# Mutating an antibody against an AlpA family phage regulator

A tryptophan, flanked by two glycines, sits in a loop near the end of this target, an AlpA family phage regulatory protein from Pseudomonadota. The sequence shown may be just one domain.

Target: MPFHLPPPTNLDTLPNGCLIPVRDVARYTGIAIPTIWRWSASGRFPRAIRIGSRCTRWRIHEVRAWISDPTGWGTPHATEDSQ

Starting antibody Fv: VH: QVQLQQSDAELVKPGASVKISCKASGYTFTSKGMHWVKQKPEQGLEWIGYIHPSKGSIKYNEKFKGKATLTADKSSSTAYMQLNSLTSEDSAVYFCKMGITGYWGQGTTLTVSS VL: DIVMTQSQKFMSTSLGNRVSVTCKASQNIFVLLAWFQQKPGQSPKTLIYSASTRASGVPDRFTGSGSGTDFTLTINNVQSEDLAEYFCQQYFSAPYTFGGGTKLEIK

This is the structural model for those sequences.
Amino acid sequence: MPFHLPPPTNLDTLPNGCLIPVRDVARYTGIAIPTIWRWSASGRFPRAIRIGSRCTRWRIHEVRAWISDPTGWGTPHATEDSQ
Amino acid sequence: QVQLQQSDAELVKPGASVKISCKASGYTFTSKGMHWVKQKPEQGLEWIGYIHPSKGSIKYNEKFKGKATLTADKSSSTAYMQLNSLTSEDSAVYFCKMGITGYWGQGTTLTVSS
Amino acid sequence: DIVMTQSQKFMSTSLGNRVSVTCKASQNIFVLLAWFQQKPGQSPKTLIYSASTRASGVPDRFTGSGSGTDFTLTINNVQSEDLAEYFCQQYFSAPYTFGGGTKLEIK
């Protein structure tokens, strides 16, 4: 089989069941990778799914849902220090 | 079809309170936050706050704390906003909206006249 | 609070033209920006969310672009029904503030 470089993933056409790596989450959301990890861990962003010991992915349908309404994840976006 | 049906226009005196309702249909009421927005004539839009029916979380714009109280009734799929101690500055059209990016209600006009 | 600035309050164009409405955030909001259309006498309608994703039923002549602080709504092939006011809103951090609006007139 001839060698081919993988094309960039067209994230808009992926089925809702697809799992995407952090680099694709960053492309889709515009959020820096360290922020994705931090927010996923704190519940502000959809949680990562571990596949085996060293592979993590996100459900694209949750990423899409978060983008359209982030108030569905974690506590409300807090800006108050008095809380 | 998603629909947000708001209660009828209100004409009230200063110092009174009103409770505006927003009945949701066509989606799972508990799956999204219900947001409230104020629009004065010939002016922009102001975000008042949201309530998330299933999570019970509520967030207010500081400008509206003490003025607005948000509640939700899951059994009737209805969100409410009560506005207290009304003044002429509260005269506006008030919208509910499903989530940040979802559908808007038709608006409820509030007129506070002395 | 994050200030959203739409520097042009009024714009005028002709049918078939392309127009761009701009929106600037006072700090990084990533892609957490939505665009709304409000026709005279109507409630607002969501056009774009996530800076560039069209809401269901929105014609593809409406496109959104930008990230961070600078955002643009582009209307290609302007139609008579596009007579409206256009607002941006950030939803990164409460209070979820709106831009001041841009009224599009079609001549």
């Amino acid at each position: 089989m001839p060698f081919h470089l993988p094309p960039p993933t067209n994230l808009d056409t992926l089925p809702n069941g697809c799992l995407i790596p952090v680099r694709d989450v960053a492309r889709y959301t515009g959020i820096a990778i360290p922020t994705i990890w931090r927010w996923s861990a704190s519940g502000r962003f959809p949680r990562a799914i571990r596949i085996g010991s060293r592979c993590t992915r996100w459900r694209i349908h949750e990423v899409r849902a978060w983008i359209s309404d982030p108030t569905g994840w974690g506590t409300p976006h807090a800006t108050e220090d008095s809380q | 079809q998603v629909q947000l049906q708001q209660s009828d226009a209100e004409l009230v005196k200063p110092g009174a309170s009103v409770k505006i309702s927003c009945k949701a249909s066509g989606y799972t009421f508990t799956s999204k936050g219900m947001h409230w927005v104020k629009q004065k004539p010939e002016q922009g839009l102001e975000w008042i706050g949201y309530i998330h029916p299933s999570k019970g979380s509520i967030k207010y714009n500081e400008k509206f704390k003490g003025k607005a109280t948000l509640t939700a009734d899951k059994s009737s799929s209805t969100a409410y906003m009560q506005l207290n101690s009304l003044t002429s500055e509260d005269s506006a059209v008030y919208f509910c909206k499903m989530g940040i990016t979802g559908y808007w209600g038709q608006g409820t006009t509030l007129t506070v006249s002395s | 609070d994050i200030v959203m600035t739409q520097s042009q309050k009024f714009m005028s164009t002709s049918l078939g033209n392309r127009v761009s409405v701009t929106c600037k955030a006072s700090q990084n909001i990533f892609v957490l920006l939505a665009w709304f259309q409000q026709k005279p006498g109507q409630s607002p309608k969501t056009l774009i969310y996530s800076a560039s994703t069209r809401a269901s039923g929105v014609p593809d002549r409406f496109t959104g672009s930008g990230s961070g602080t600078d955002f643009t709504l582009t209307i290609n092939n302007v139609q008579s029904e596009d007579l409206a006011e256009y607002f941006c809103q950030q939803y990164f951090s409460a209070p979820y503030t709106f831009g001041g609006g841009t009224k599009l007139e079609i001549k």

Numbering runs sequentially along each chain, and antibody residues are marked VH or VL. All structures and binding changes here are computed, with no measurement to confirm them. Each candidate is built from and compared with the current lead, initially the starting design.

## VH I to V at position 100; VL Y to R at position 91

Problem: What comes of trimming a side chain in CDR-H3 and adding positive charge to CDR-L3?

Solution: The predicted effect is negative. Neither the starting design nor this candidate settles into a reliable pose, so contacts cannot explain it.

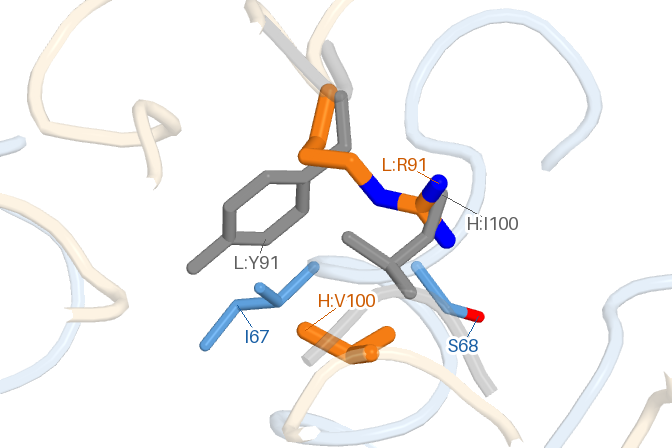
VL Y to R at 91 and VH I to V at 100 near target I67 and S68, with the old binder laid onto the new pose (old side chains gray, new orange, target blue). Each close-up shows one of several predicted models, with close polar atoms joined by dashes; the description keeps to bonds found in a majority of the models.

## VH Y to D at position 50; VL S to Y at position 50 and Y to L at position 91

Problem: How does the antibody fare when CDR-H2 and CDR-L3 each lose a tyrosine and CDR-L2 gains one?

Solution: It underperforms in silico. Its placement on the target remains uncertain, leaving the cause unknown.

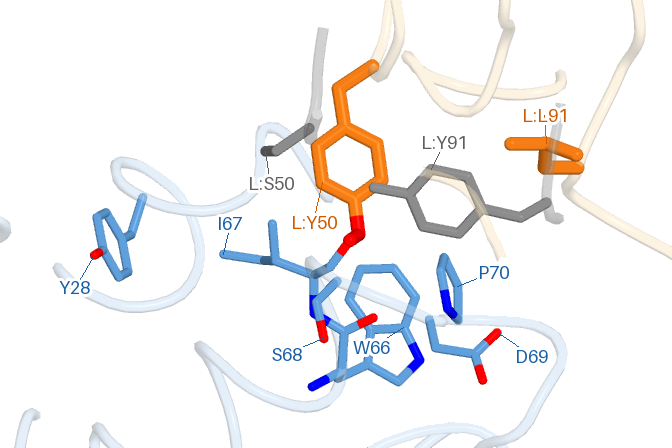
VL S to Y at 50 and Y to L at 91, with target Y28 and W66 through P70.

## VH S to G at position 57; VL Y to L at position 96

Problem: What follows from a more flexible CDR-H2 and one fewer aromatic ring in CDR-L3?

Solution: The pair is computed to be unfavorable, again without a dependable structure to interpret.

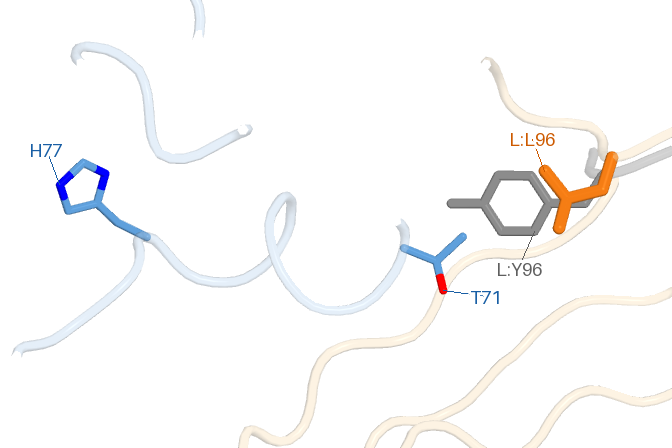
VL Y to L at 96, with target T71 and H77.

## VH Y to L at position 50; VL F to Y at position 30 and S to K at position 93

Problem: What happens when CDR-H2 loses a hydroxyl, CDR-L1 gains one and CDR-L3 takes a lysine?

Solution: This candidate is a poorer predicted binder. No trustworthy pose emerges to show why.

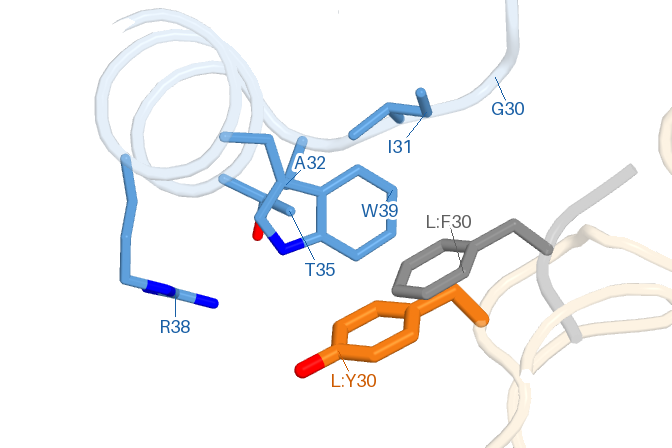
VL F to Y at 30, with target G30, I31, A32, T35, R38 and W39.

## VH T to S at position 101; VL Y to F at position 49

Problem: What does removing a methyl from CDR-H3 and a hydroxyl from the VL framework do?

Solution: Predicted binding is essentially unchanged. The pose is still unresolved, and the starting design remains the current lead.

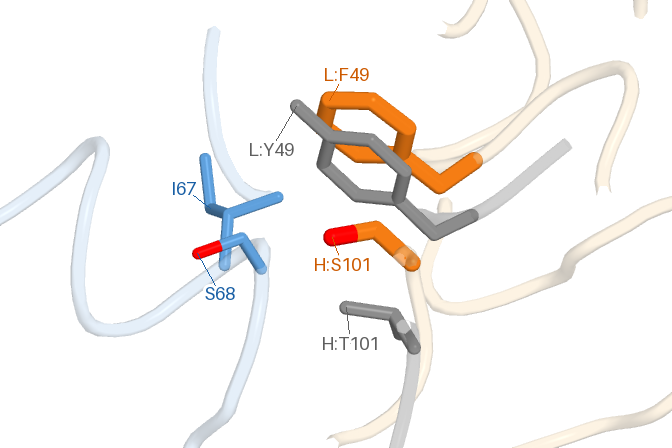
VL Y to F at 49 and VH T to S at 101, with target I67 and S68.

## VH I to L at position 100; VL F to Q at position 30 and V to R at position 31

Problem: How does a polar CDR-L1 fare alongside a reshaped hydrophobic side chain in CDR-H3?

Solution: The candidate outperforms in silico and becomes the current lead, carrying all three mutations forward. A credible pose now appears. VH L100 rests against target P70 and forms a backbone-to-backbone hydrogen bond with target S68. VL Q30 lies against target I31 and hydrogen-bonds to T35 and the backbone of A32. VL R31 fits against target G30, pairs backbones with it, and also bonds to the backbone of target R27.

Glutamine and arginine offer hydrogen-bonding groups that the old side chains lack, which plausibly suits this exposed backbone. Since the mutations arrive together, none can take sole credit.

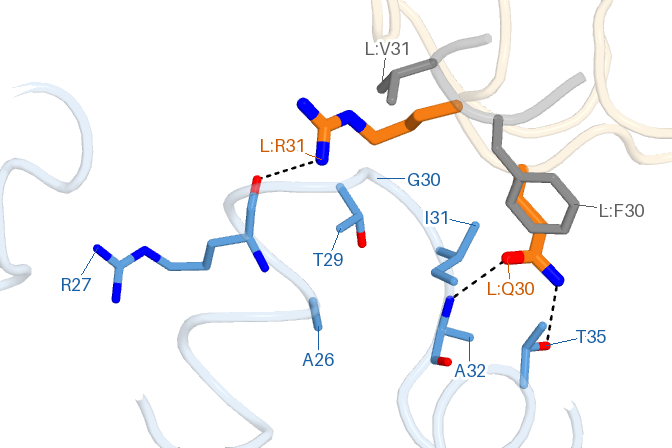
VL F to Q at 30 and V to R at 31, with target A26, R27, T29 through A32, and T35.

## VH Y to F at position 50; VL L to V at position 32

Problem: What results from dropping a hydroxyl in CDR-H2 and shortening a side chain in CDR-L1?

Solution: The predicted effect is negative, and the pose becomes unreliable. In the current lead, VH Y50 touches target T71 and hydrogen-bonds to its backbone, while VL L32 nestles against target I31, W39 and W66. Phenylalanine lacks the hydroxyl that presumably makes the bond, and valine may fit that hydrophobic patch less well.

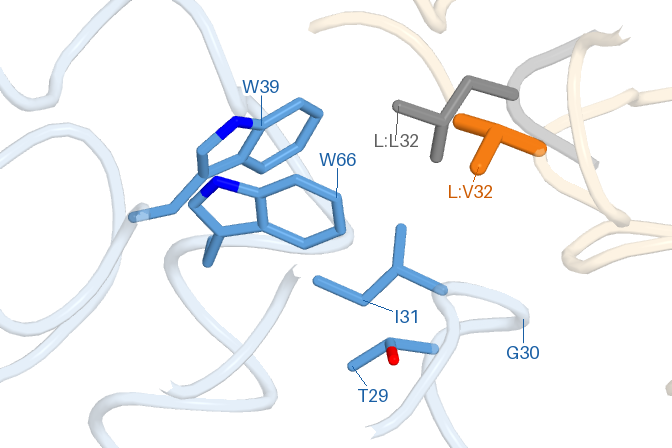
VL L to V at 32, with target T29, G30, I31, W39 and W66.

## VH Y to D at position 50; VL Q to R at position 30

Problem: How does the design respond to an acid in CDR-H2 and a base in CDR-L1?

Solution: It is a far poorer predicted binder, with no clear placement. Aspartate removes the VH ring that meets target T71 and may put negative charge near target D69. Arginine, longer than VL Q30 and unable to accept hydrogen bonds with its side chain, may not reproduce the links to target A32 and T35.

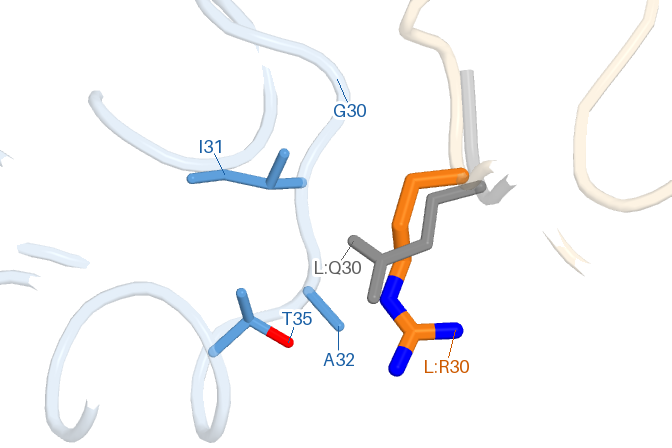
VL Q to R at 30, laid onto the earlier pose, with target G30, I31, A32 and T35.

## VH L to W at position 100; VL R to T at position 31

Problem: What is the effect of more bulk in CDR-H3 and less in CDR-L1?

Solution: The combination is computed to be strongly unfavorable, and the pose is no longer dependable. Tryptophan may crowd the spot where VH L100 meets target S68 and P70. Threonine probably lacks the reach of VL R31 toward the backbone of target R27.

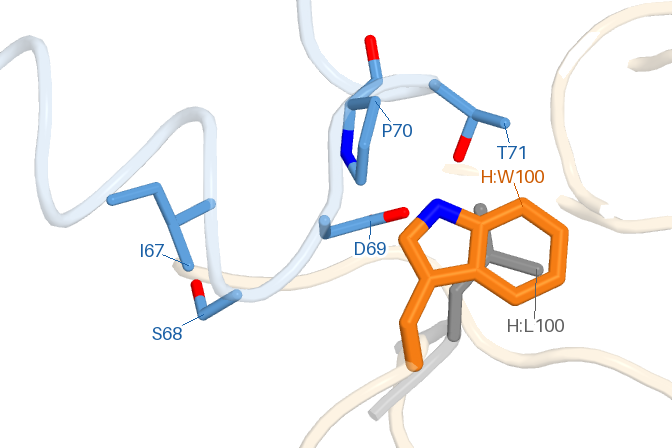
VH L to W at 100, laid onto the earlier pose, with target I67 through T71.

## VL S to A at position 52 and A to L at position 94

Problem: What comes of making CDR-L2 and CDR-L3 more hydrophobic?

Solution: The predicted effect is large and positive, and both mutations enter the current lead. Neither position keeps steady contact with the target, before or after, so direct contacts do not explain the gain.

The differences lie elsewhere. VH Y50 now leans on target D69 and hydrogen-bonds to it and to the backbone of target G72, while VH H35 loses its bond to D69. The mutations may act indirectly, by adjusting how the antibody loops sit.

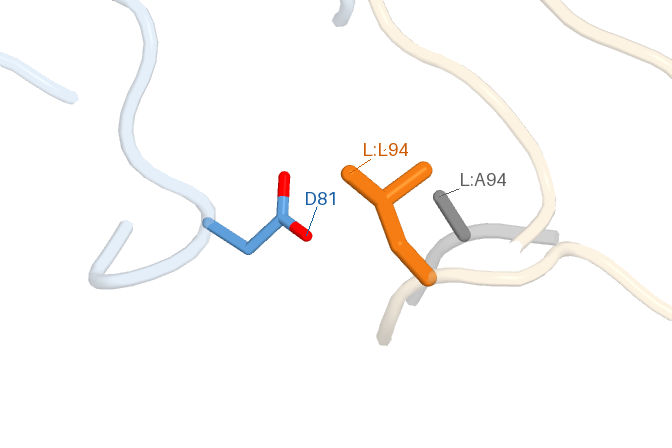
VL A to L at 94, with target D81.

## VL Q to M at position 30, L to P at position 32 and F to S at position 92

Problem: How do methionine and proline in CDR-L1 fare with serine in CDR-L3?

Solution: The candidate underperforms badly in silico and has no convincing pose. Methionine cannot replace the polar links from VL Q30 to target A32 and T35. Proline may distort the loop where VL L32 meets the hydrophobic patch, and serine removes the VL F92 ring that lies against target W39. Any of these could contribute.

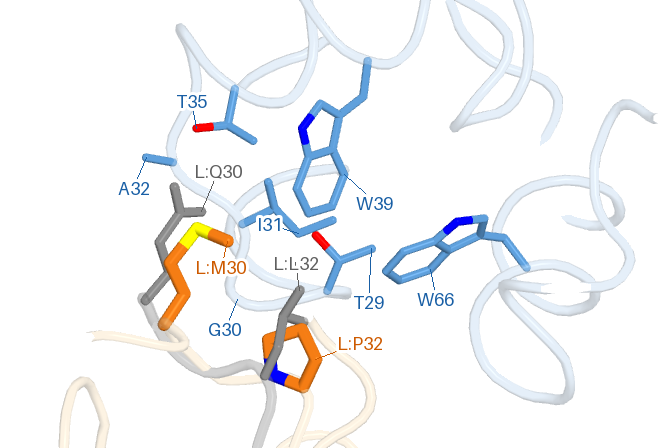
VL Q to M at 30 and L to P at 32, with target T29 through A32, T35, W39 and W66.

## VH Y to F at position 50; VL L to W at position 32 and Y to W at position 96

Problem: What follows from phenylalanine in CDR-H2 with tryptophans in CDR-L1 and CDR-L3?

Solution: Predicted binding falls sharply, and the placement turns uncertain. Two hydroxyls disappear: that of VH Y50, which bonds to target D69 and G72, and that of VL Y96, which bonds to target T71. Tryptophan may also be too large for the space VL L32 fills beside target I31, W39 and W66.

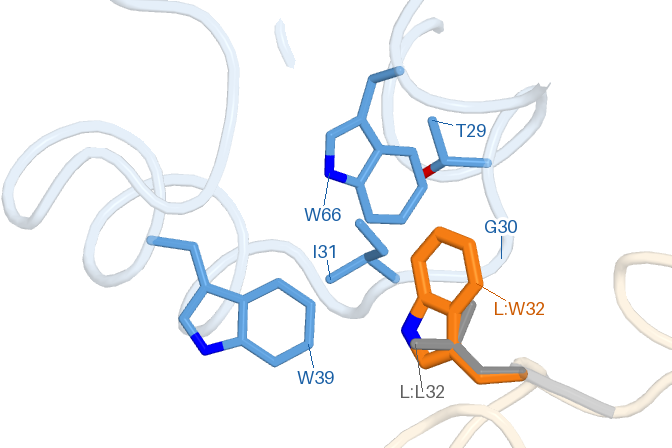
VL L to W at 32, laid onto the earlier pose, with target T29, G30, I31, W39 and W66.

## VH K to R at position 32 and S to I at position 57

Problem: What does swapping bases in CDR-H1 and adding a branched hydrophobic residue to CDR-H2 do?

Solution: The pair is computed to be favorable and joins the current lead. VH K32 only grazes target S68 and D69, whereas arginine settles against D69. VH S57 hardly reaches target H77, whereas isoleucine lies against target G72 and W73. Glycine leaves room for close approach and tryptophan offers a broad nonpolar face, which may suit isoleucine.

Nearby, VH I58 gains contact with target H77, and VH K59 bonds to the backbone of target W73. VL R31 loses a bond to the backbone of target A26.

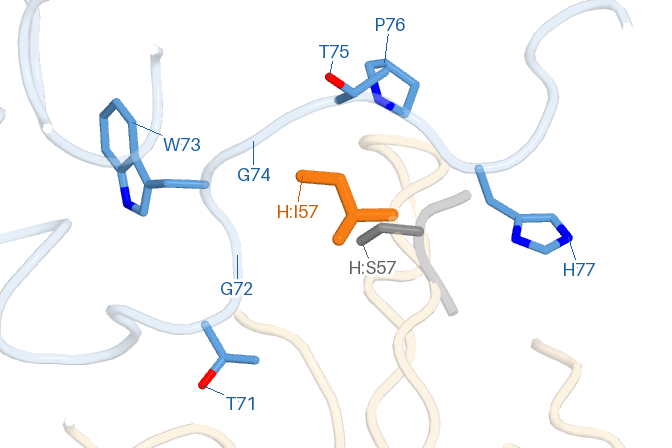
VH S to I at 57, with target T71 through H77.

## VH S to K at position 31, H to L at position 52 and I to N at position 58

Problem: How does the design respond to lysine in CDR-H1 with leucine and asparagine in CDR-H2?

Solution: The predicted effect is strongly negative, and the pose shifts. VH L52 meets target G72, which histidine only brushes. However, VH K31 makes no lasting contact where serine skims target D69, and VH N58 gives up isoleucine's contact with target H77.

VH R32 also loses its packing on target D69, VH Y50 its bond to D69, and VH I57 its contact with G72. These losses appear to outweigh the new contact.

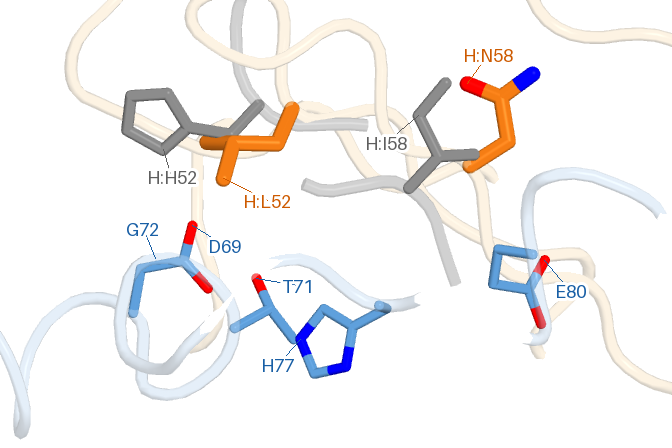
VH H to L at 52 and I to N at 58, with target D69, T71, G72, H77 and E80.

## VH G to N at position 56; VL L to H at position 32 and F to L at position 92

Problem: What results from asparagine in CDR-H2, histidine in CDR-L1 and leucine in CDR-L3?

Solution: The candidate is a much poorer predicted binder, lacking a reliable pose. VH G56 scarcely meets target P76 and H77, but may matter for loop shape. Histidine brings polarity to the hydrophobic seat of VL L32, and leucine may cover target W39 less well than VL F92 does.

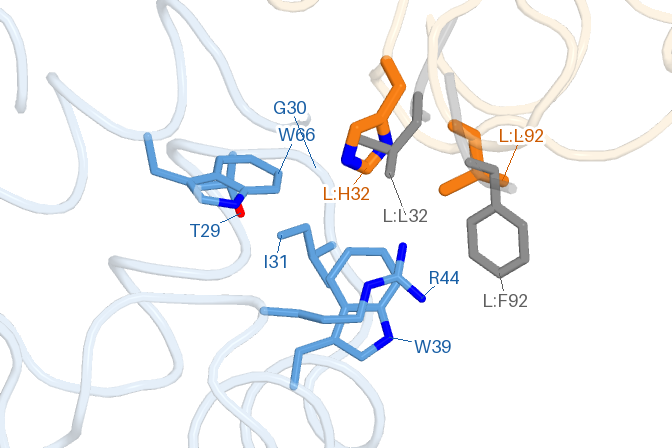
VL L to H at 32 and F to L at 92, with target T29, G30, I31, W39, R44 and W66.

## What this target wants from a binder

The best design carries VH R32, I57 and L100 with VL Q30, R31, A52 and L94. It is a far better predicted binder than the start, with a well-defined modelled interface.

Final design: VH: QVQLQQSDAELVKPGASVKISCKASGYTFTSRGMHWVKQKPEQGLEWIGYIHPSKGIIKYNEKFKGKATLTADKSSSTAYMQLNSLTSEDSAVYFCKMGLTGYWGQGTTLTVSS VL: DIVMTQSQKFMSTSLGNRVSVTCKASQNIQRLLAWFQQKPGQSPKTLIYSAATRASGVPDRFTGSGSGTDFTLTINNVQSEDLAEYFCQQYFSLPYTFGGGTKLEIK

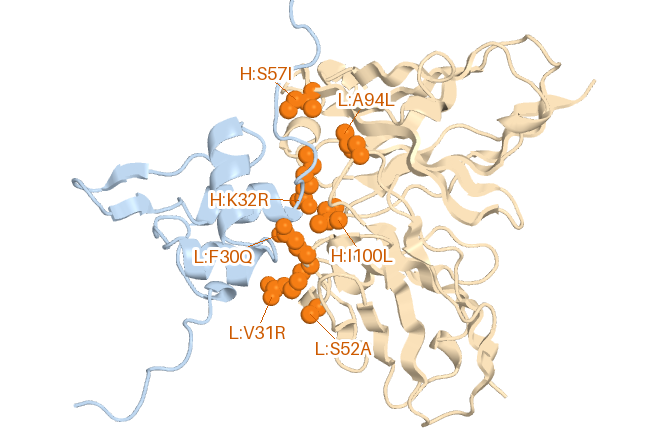
The whole final complex, target pale blue and binder pale orange, with side chains that differ from the start as orange spheres.

Along the target loop from D69 to H77, the predictions favor hydrogen bonds backed by close packing. Tyrosines at VH 50 and VL 96 supply both, with arginine at VH 32 beside D69. Aliphatic side chains at VH 100, 57 and 58 cover target P70, W73 and H77, respectively.

At target I31, W39 and W66, they favor a medium-sized hydrophobic residue, leucine at VL 32, with an aromatic ring at VL 92. The neighboring target backbone and T35 suit polar partners, glutamine at VL 30 and arginine at VL 31. VL A52 and L94 are worth keeping, though their role is unexplained.

The predictions argue against replacing VH Y50 or VL L32, removing the ring at VL 92, or putting tryptophan at VH 100. Each of these changes comes with other mutations, so its individual cost remains an inference.